User: What surface does this nanobody cover on its target, a DUF2528 family protein from Enterobacterales?

Target: MSDVKRYEIIWDAHEDAPVLTVEIDHSICTDVSLHQINNFFINAEDRYLDSDCDITVTVLKMLAVFCFTEQTYQGWNVEGLIDLFKDGNVEGWPPMNGSEGIKILACDVPGVHYDDMEVEEVS

Starting nanobody: EVQLLESGGGEVQPGGSLRLSCAASGFTFSWYYMSWYRQAPGKQREWVSTINHNGYISYAESVKGRFTISRDNAKNTLYLQMSSLRAEDTAVYYCAAREATDDLFTRTDFSSVWYWGQGTLVTVKP

Here is the predicted structure of the unmutated complex.
Amino acid sequence: MSDVKRYEIIWDAHEDAPVLTVEIDHSICTDVSLHQINNFFINAEDRYLDSDCDITVTVLKMLAVFCFTEQTYQGWNVEGLIDLFKDGNVEGWPPMNGSEGIKILACDVPGVHYDDMEVEEVS
Amino acid sequence: EVQLLESGGGEVQPGGSLRLSCAASGFTFSWYYMSWYRQAPGKQREWVSTINHNGYISYAESVKGRFTISRDNAKNTLYLQMSSLRAEDTAVYYCAAREATDDLFTRTDFSSVWYWGQGTLVTVKP
């Protein structure tokens, strides 16, 4: 049977605390699949250990890094963001439309705002 | 000097198979991500597959299940086994290399490639 779970990944250190929302059907996107994604990139074991050997947390943090970086520059709507992963356009990542059990539902655009800046003379 | 030399291209009937090879020199092969790209006449160069330095693999959706990438680090050689070939697979196939990095943002466009081969032509007859 399906094993569908929804996750929110929050960039707490950012003032706006932007959120990526992802849905995983673990009956399709299995631990084997998640390990394949992590192991495509270097430092895979270190990321896994740093996430207390939770491969789902490991891969979702990796996805959030990619998505928030992309959104800082581009500001895609959800359909545009999903479409980036189409046809293997992002190496090592499956489609994000749910066809392989992982689906982006929403991703906030991190802000960089003039009014958030402070200036301090230091010498 | 870095060199990537492709071979194994040719003409084949639909449904047929070919095996491409890429002989690499001038760098430490085992430290590199190795890729195949292809370019059909009048089209943009497109990514086919990558095998990382540890043997983990990613494929373009259009070739998944039909193509198999592999590497032999002892021979400094990259391979692409192509089967169930279709007319749309007709292209010049390029070997490509980039150094392993902790870059989670690698797009498959050709701008991420550090080194290119000269290409080998694959023609699938109609």

Advisor: It covers a patch of helices and loops where hydrophobic side chains, including target F40, M62 and F66, lie alongside exposed backbone and the acidic E91. The structures and binding effects described here are computed predictions, not experimental measurements. Numbering is sequential along each chain, without an antibody scheme.

User: With the starting nanobody as the reference, what does T to L at position 50 do?

Advisor: T50, in CDR2, rests against target F40 and E91 and hydrogen bonds to E91. Predicted affinity is far lower, and the mutant has no reliable placement on the target. Leucine is larger and lacks a hydroxyl, so it probably both crowds the site and loses the bond.

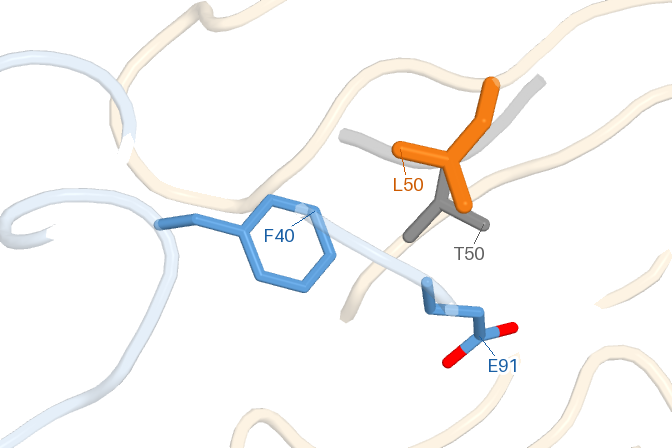
T to L at position 50 near target F40 and E91, with the old side chain gray, the new one orange and target residues blue. Dashes in these pictures mark polar contacts in a single prediction; only those that persist from model to model count as bonds in the text.

User: And T to V at position 106?

Advisor: T106, in CDR3, makes a backbone-to-backbone hydrogen bond with target E91. This mutant is more likely to bind, by the model, and becomes the reference. The bond persists, so the contacts do not explain the gain. Valine has threonine's branched shape and may simply be easier to bury.

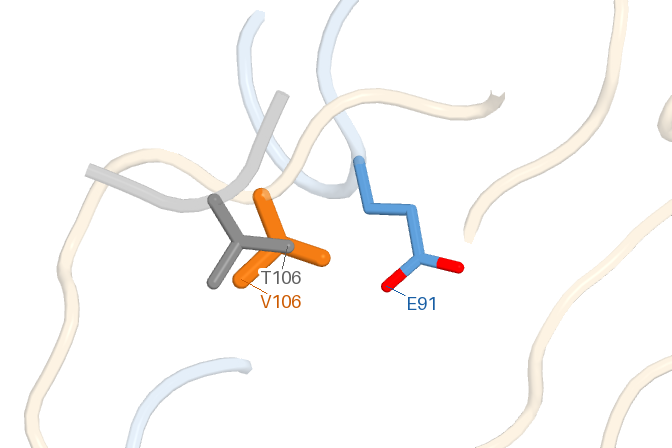
T to V at position 106, beside target E91.

User: What about R to L at position 98?

Advisor: R98, in CDR3, forms a salt bridge with target E91. With leucine, predicted affinity is much lower and no dependable complex emerges. The likely cost is leaving that glutamate without its positive partner.

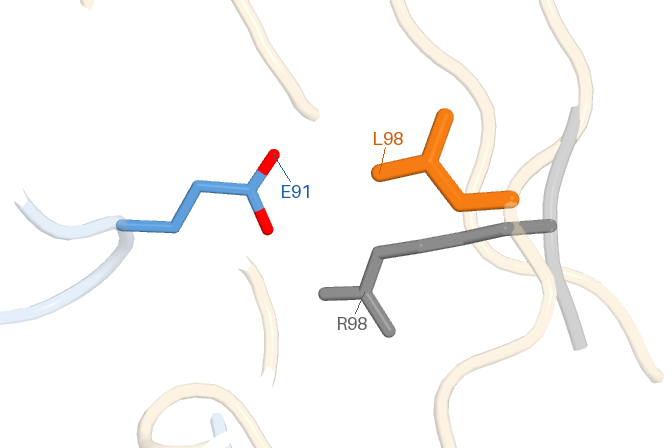
R to L at position 98, overlaid on the reference pose with target E91.

User: How does T to N at position 50 fare?

Advisor: This replaces the threonine touching target F40 and bonding to E91. By the model, the mutant is far less likely to bind, and its placement is uncertain. Asparagine can also donate hydrogen bonds, which suggests that shape and reach matter here as well as polarity.

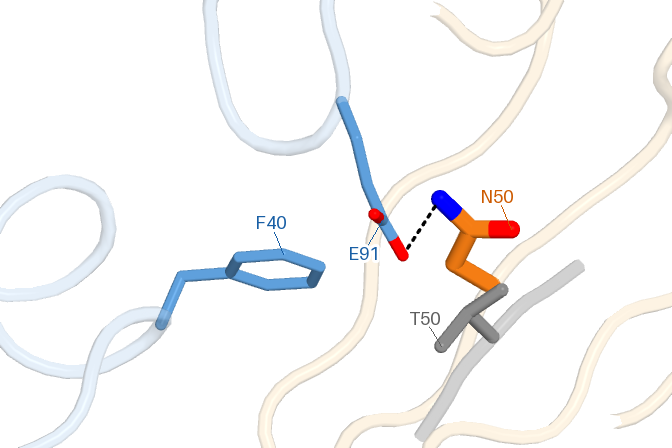
T to N at position 50, with target F40 and E91.

User: Suppose S to G at position 58 comes with L to K at position 104?

Advisor: S58, in CDR2, touches target F40 and bonds to the G92 backbone. In the current reference, CDR3's L104 lies against target F41, M62 and V65, and its backbone bonds to W93. Predicted affinity falls sharply, with no trustworthy bound structure. Burying lysine's charge could be costly, as could losing serine's hydroxyl, but their effects cannot be separated.

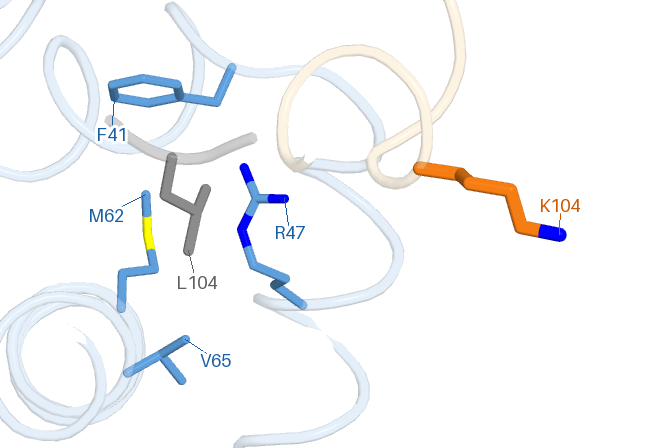
L to K at position 104, overlaid on the reference pose with target F41, R47, M62 and V65.

User: What of Y to D at position 56 with R to T at position 98?

Advisor: Y56, in CDR2, leans on target N39 and F40, while binder R98 pairs with target E91. The model makes binding much less likely and finds no convincing arrangement. Losing both an aromatic surface and the salt bridge is a plausible cause, though the share due to position 56 is unknown.

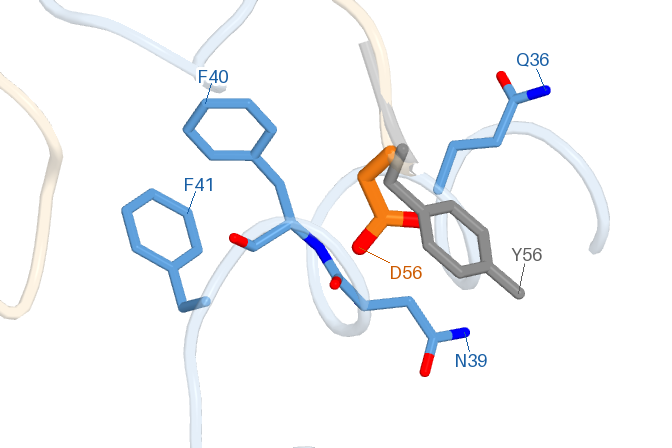
Y to D at position 56, overlaid on the reference pose with target Q36, N39, F40 and F41.

User: And T to G at position 50 with T to M at position 101?

Advisor: Binder T50 sits against target F40 and E91, whereas T101, in CDR3, only grazes target I42. Predicted affinity is far lower, and the new contacts cannot be read reliably. Glycine would give up threonine's packing and hydrogen bond, but the methionine may contribute too.

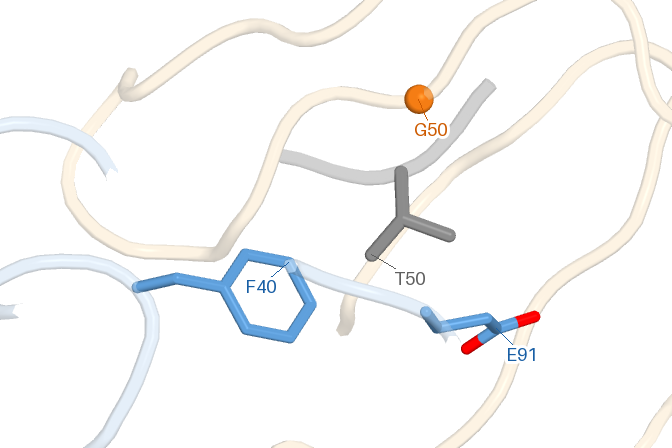
T to G at position 50, near target F40 and E91.

User: What happens with L to K at position 104 plus F to M at position 105?

Advisor: Binder L104 contacts target F41, M62 and V65, and its neighbor F105 meets target F66. This pair is far less likely to bind, by the model, with no settled binding position. Adding a charge and removing a ring probably suits this oily patch poorly, although neither mutation is tested alone.

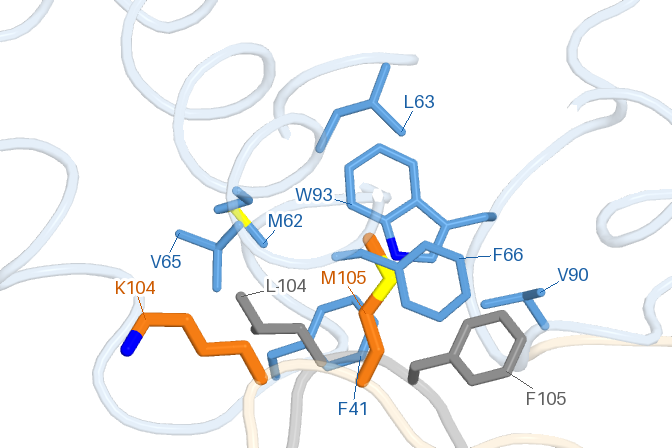
L to K at position 104 and F to M at position 105, among target residues including F41, M62, V65 and F66.

User: How about T to D at position 50 with S to T at position 58?

Advisor: Both original residues touch target F40, with T50 bonding to target E91 and S58 to the target's G92 backbone. Predicted affinity drops steeply, leaving the complex poorly defined. Aspartate may repel E91, and the extra methyl at position 58 could add crowding.

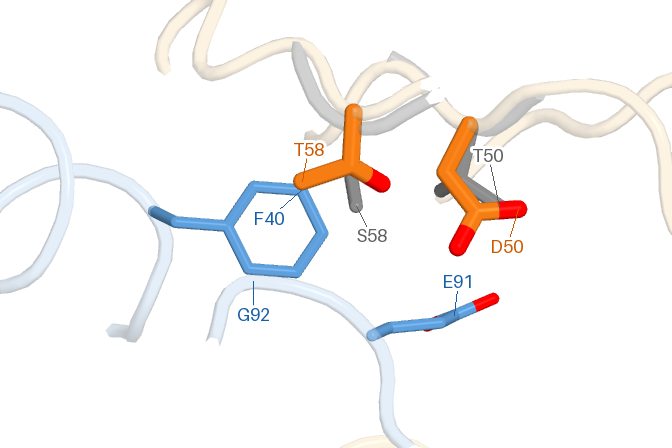
T to D at position 50 and S to T at position 58, overlaid on the reference pose with target F40, E91 and G92.

User: What does H to M at position 53 do?

Advisor: H53, in CDR2, just brushes target I42. Predicted affinity is higher, so M53 joins V106 in the reference. Methionine also makes only glancing contact, and binder N52 stops packing against target F40. A flexible nonpolar chain may suit the vicinity of isoleucine, but the contacts offer no clear explanation.

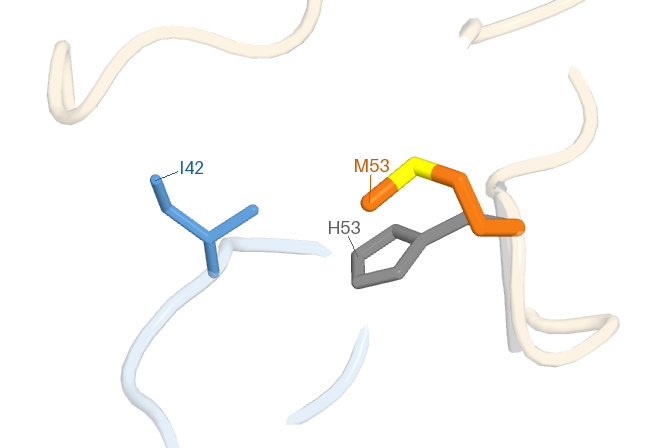
H to M at position 53, beside target I42.

User: And W to D at position 31 with F to G at position 110?

Advisor: Neither W31 in CDR1 nor F110 in CDR3 touches the target consistently. The model rates this mutant more likely to bind, and both mutations carry forward. The new residues make no steady contact either, while binder W47 loses its packing against target E91, and binder T108 against target V90. The gain is unexplained, though an indirect effect on loop shape is possible.

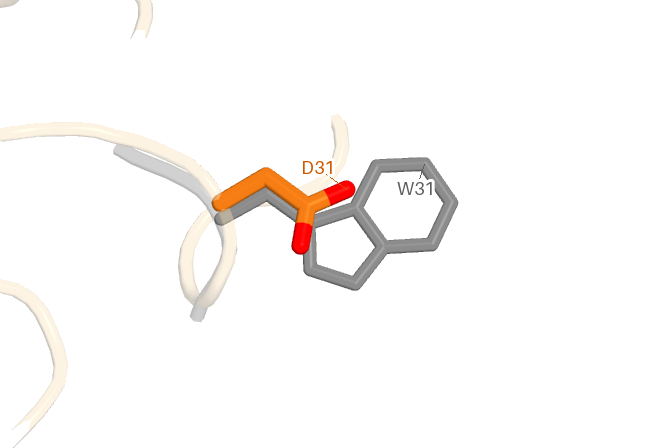
W to D at position 31, with no target residue close enough to draw.

User: What about Y to W at position 33 with S to Q at position 58?

Advisor: Y33, in CDR1, lies against target F40 and bonds to its backbone, while S58 touches the same residue and bonds to target G92. Predicted affinity is much lower. Binder W33 contacts target F40 and F41 but lacks the hydrogen bond, whereas Q58 keeps serine's interactions and adds packing against G92. Binder M53 also settles against target I42. The lost bond or the bulk of either replacement may outweigh this added contact.

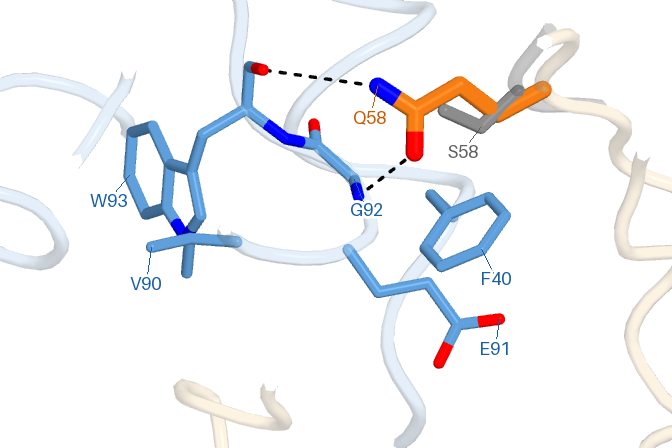
S to Q at position 58, with target F40, V90, E91, G92 and W93.

User: How does L to F at position 104 fare with W to D at position 114?

Advisor: L104 occupies the patch at target F41, M62 and V65, while W114, also in CDR3, has no lasting contact. Predicted affinity rises, and this mutant becomes the reference. F104 keeps leucine's contacts, including the backbone bond to target W93, and also reaches target R47. D114 makes no steady contact.

Elsewhere, binder W47 regains packing against target E91 as binder T108 loses it, and framework E61 gains a backbone hydrogen bond with target D87, bringing like charges close. The ring plausibly fills the patch better, but either mutation could be responsible.

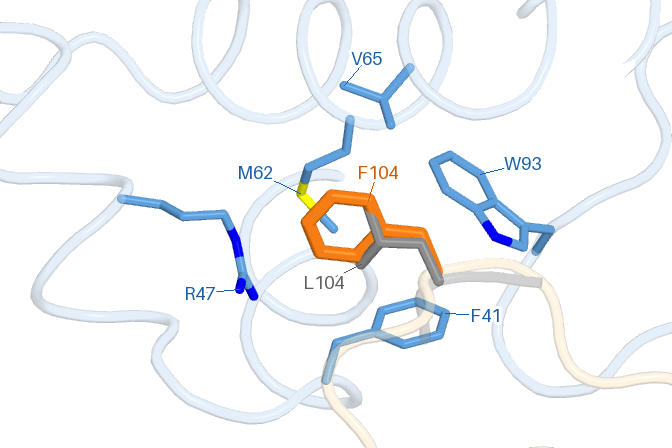
L to F at position 104, among target F41, R47, M62, V65 and W93.

User: And I to T at position 57 with D to L at position 103?

Advisor: I57 in CDR2 skims target F40, and D103 in CDR3 skims target F41. Predicted affinity is essentially unchanged, so the reference stays. Both replacements remain peripheral, which may explain the tolerance. Binder A100 and T108 gain packing against target I42 and E91 respectively, while binder E61 leaves target D87.

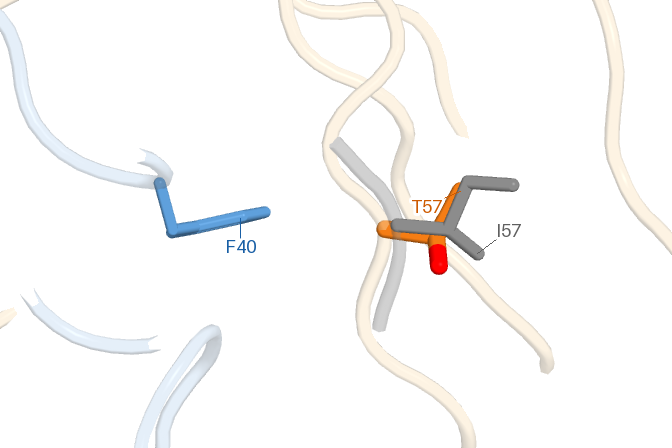
I to T at position 57, near target F40.

User: What follows from F to W at position 105 with T to A at position 108?

Advisor: Binder F105 now nestles among target F66, L84, F85 and V90. T108, in CDR3, lies along target G88, N89 and V90, bonding to the backbones of the first two. The mutant is less likely to bind, by the model, and is not kept. W105 shifts to target V65, F66 and T69, while A108 retains only packing and a backbone-to-backbone bond with N89. Tryptophan may be too large for the original niche, and alanine lacks the bonding hydroxyl, so both could contribute.

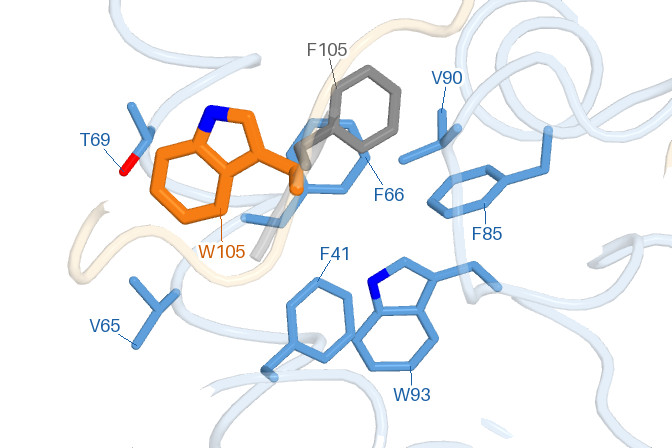
F to W at position 105, with target residues including V65, F66, T69, F85 and V90.

User: What about N to L at position 52?

Advisor: N52, in CDR2, hydrogen bonds to the backbone of target N39 and F40. Predicted affinity is far lower. Leucine touches F40 without those bonds, and binder Y33 and Y56 both lose their packing against it, although Y56 gains a bond to target N39. The amide probably helps align the surrounding interface.

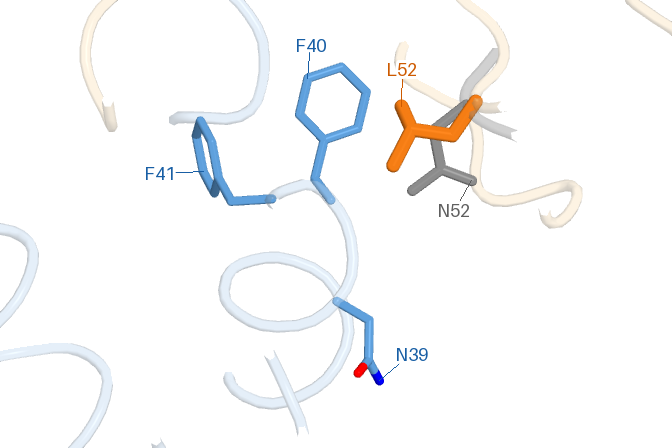
N to L at position 52, beside target N39, F40 and F41.

User: And N to F at position 52?

Advisor: This removes the same amide from target N39 and F40. By the model, binding is much less likely. The ring contacts target F40, F41 and I42, and binder N54 gains a bond to the target's N39 backbone, while binder E61 parts from target D87. As with leucine, nonpolar contact seems a poor substitute for asparagine's hydrogen bonds.

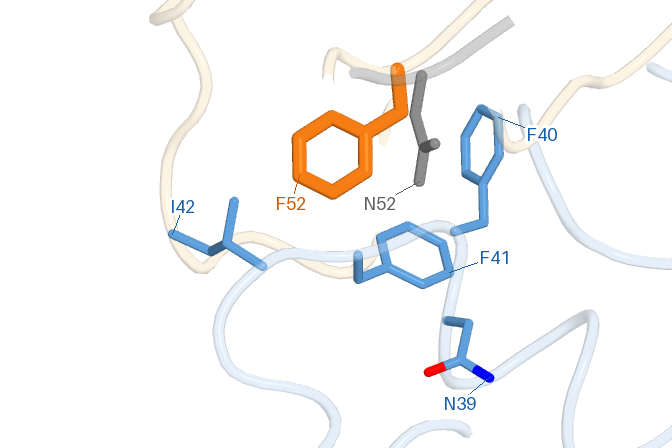
N to F at position 52, beside target N39, F40, F41 and I42.

User: Which design ranks highest overall, and what does this target want from a binder?

Advisor: It is the reference carrying D31, M53, F104, V106, G110 and D114. Its predicted affinity is far higher than the starting nanobody's, and its interface is modelled with confidence.

Final nanobody: EVQLLESGGGEVQPGGSLRLSCAASGFTFSDYYMSWYRQAPGKQREWVSTINMNGYISYAESVKGRFTISRDNAKNTLYLQMSSLRAEDTAVYYCAAREATDDFFVRTDGSSVDYWGQGTLVTVKP

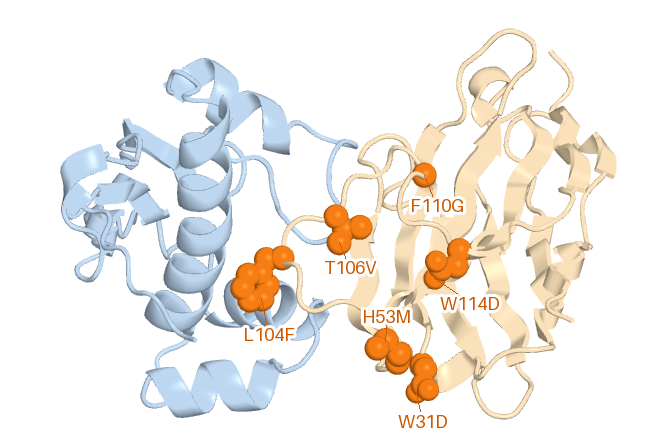
The final complex, with the target pale blue, the binder pale orange and side chains that differ from the start as orange spheres.

The predictions favor precise polar contacts around target F40 and E91: threonine at binder position 50, asparagine at 52 and arginine at 98, each supported by single mutations. Paired mutations suggest keeping binder Y33, Y56 and S58 around target F40, and binder T108 along the target's G88 to V90 loop. For the hydrophobic patch, the predictions favor phenylalanines at 104 and 105, again on paired evidence, followed by valine at 106. Methionine at 53 is also preferred, for unclear reasons.

They disfavor losing the partners of target E91, trading hydrogen bonds to the target backbone for bulk and, less certainly, placing lysine at 104 or tryptophan at 33 or 105.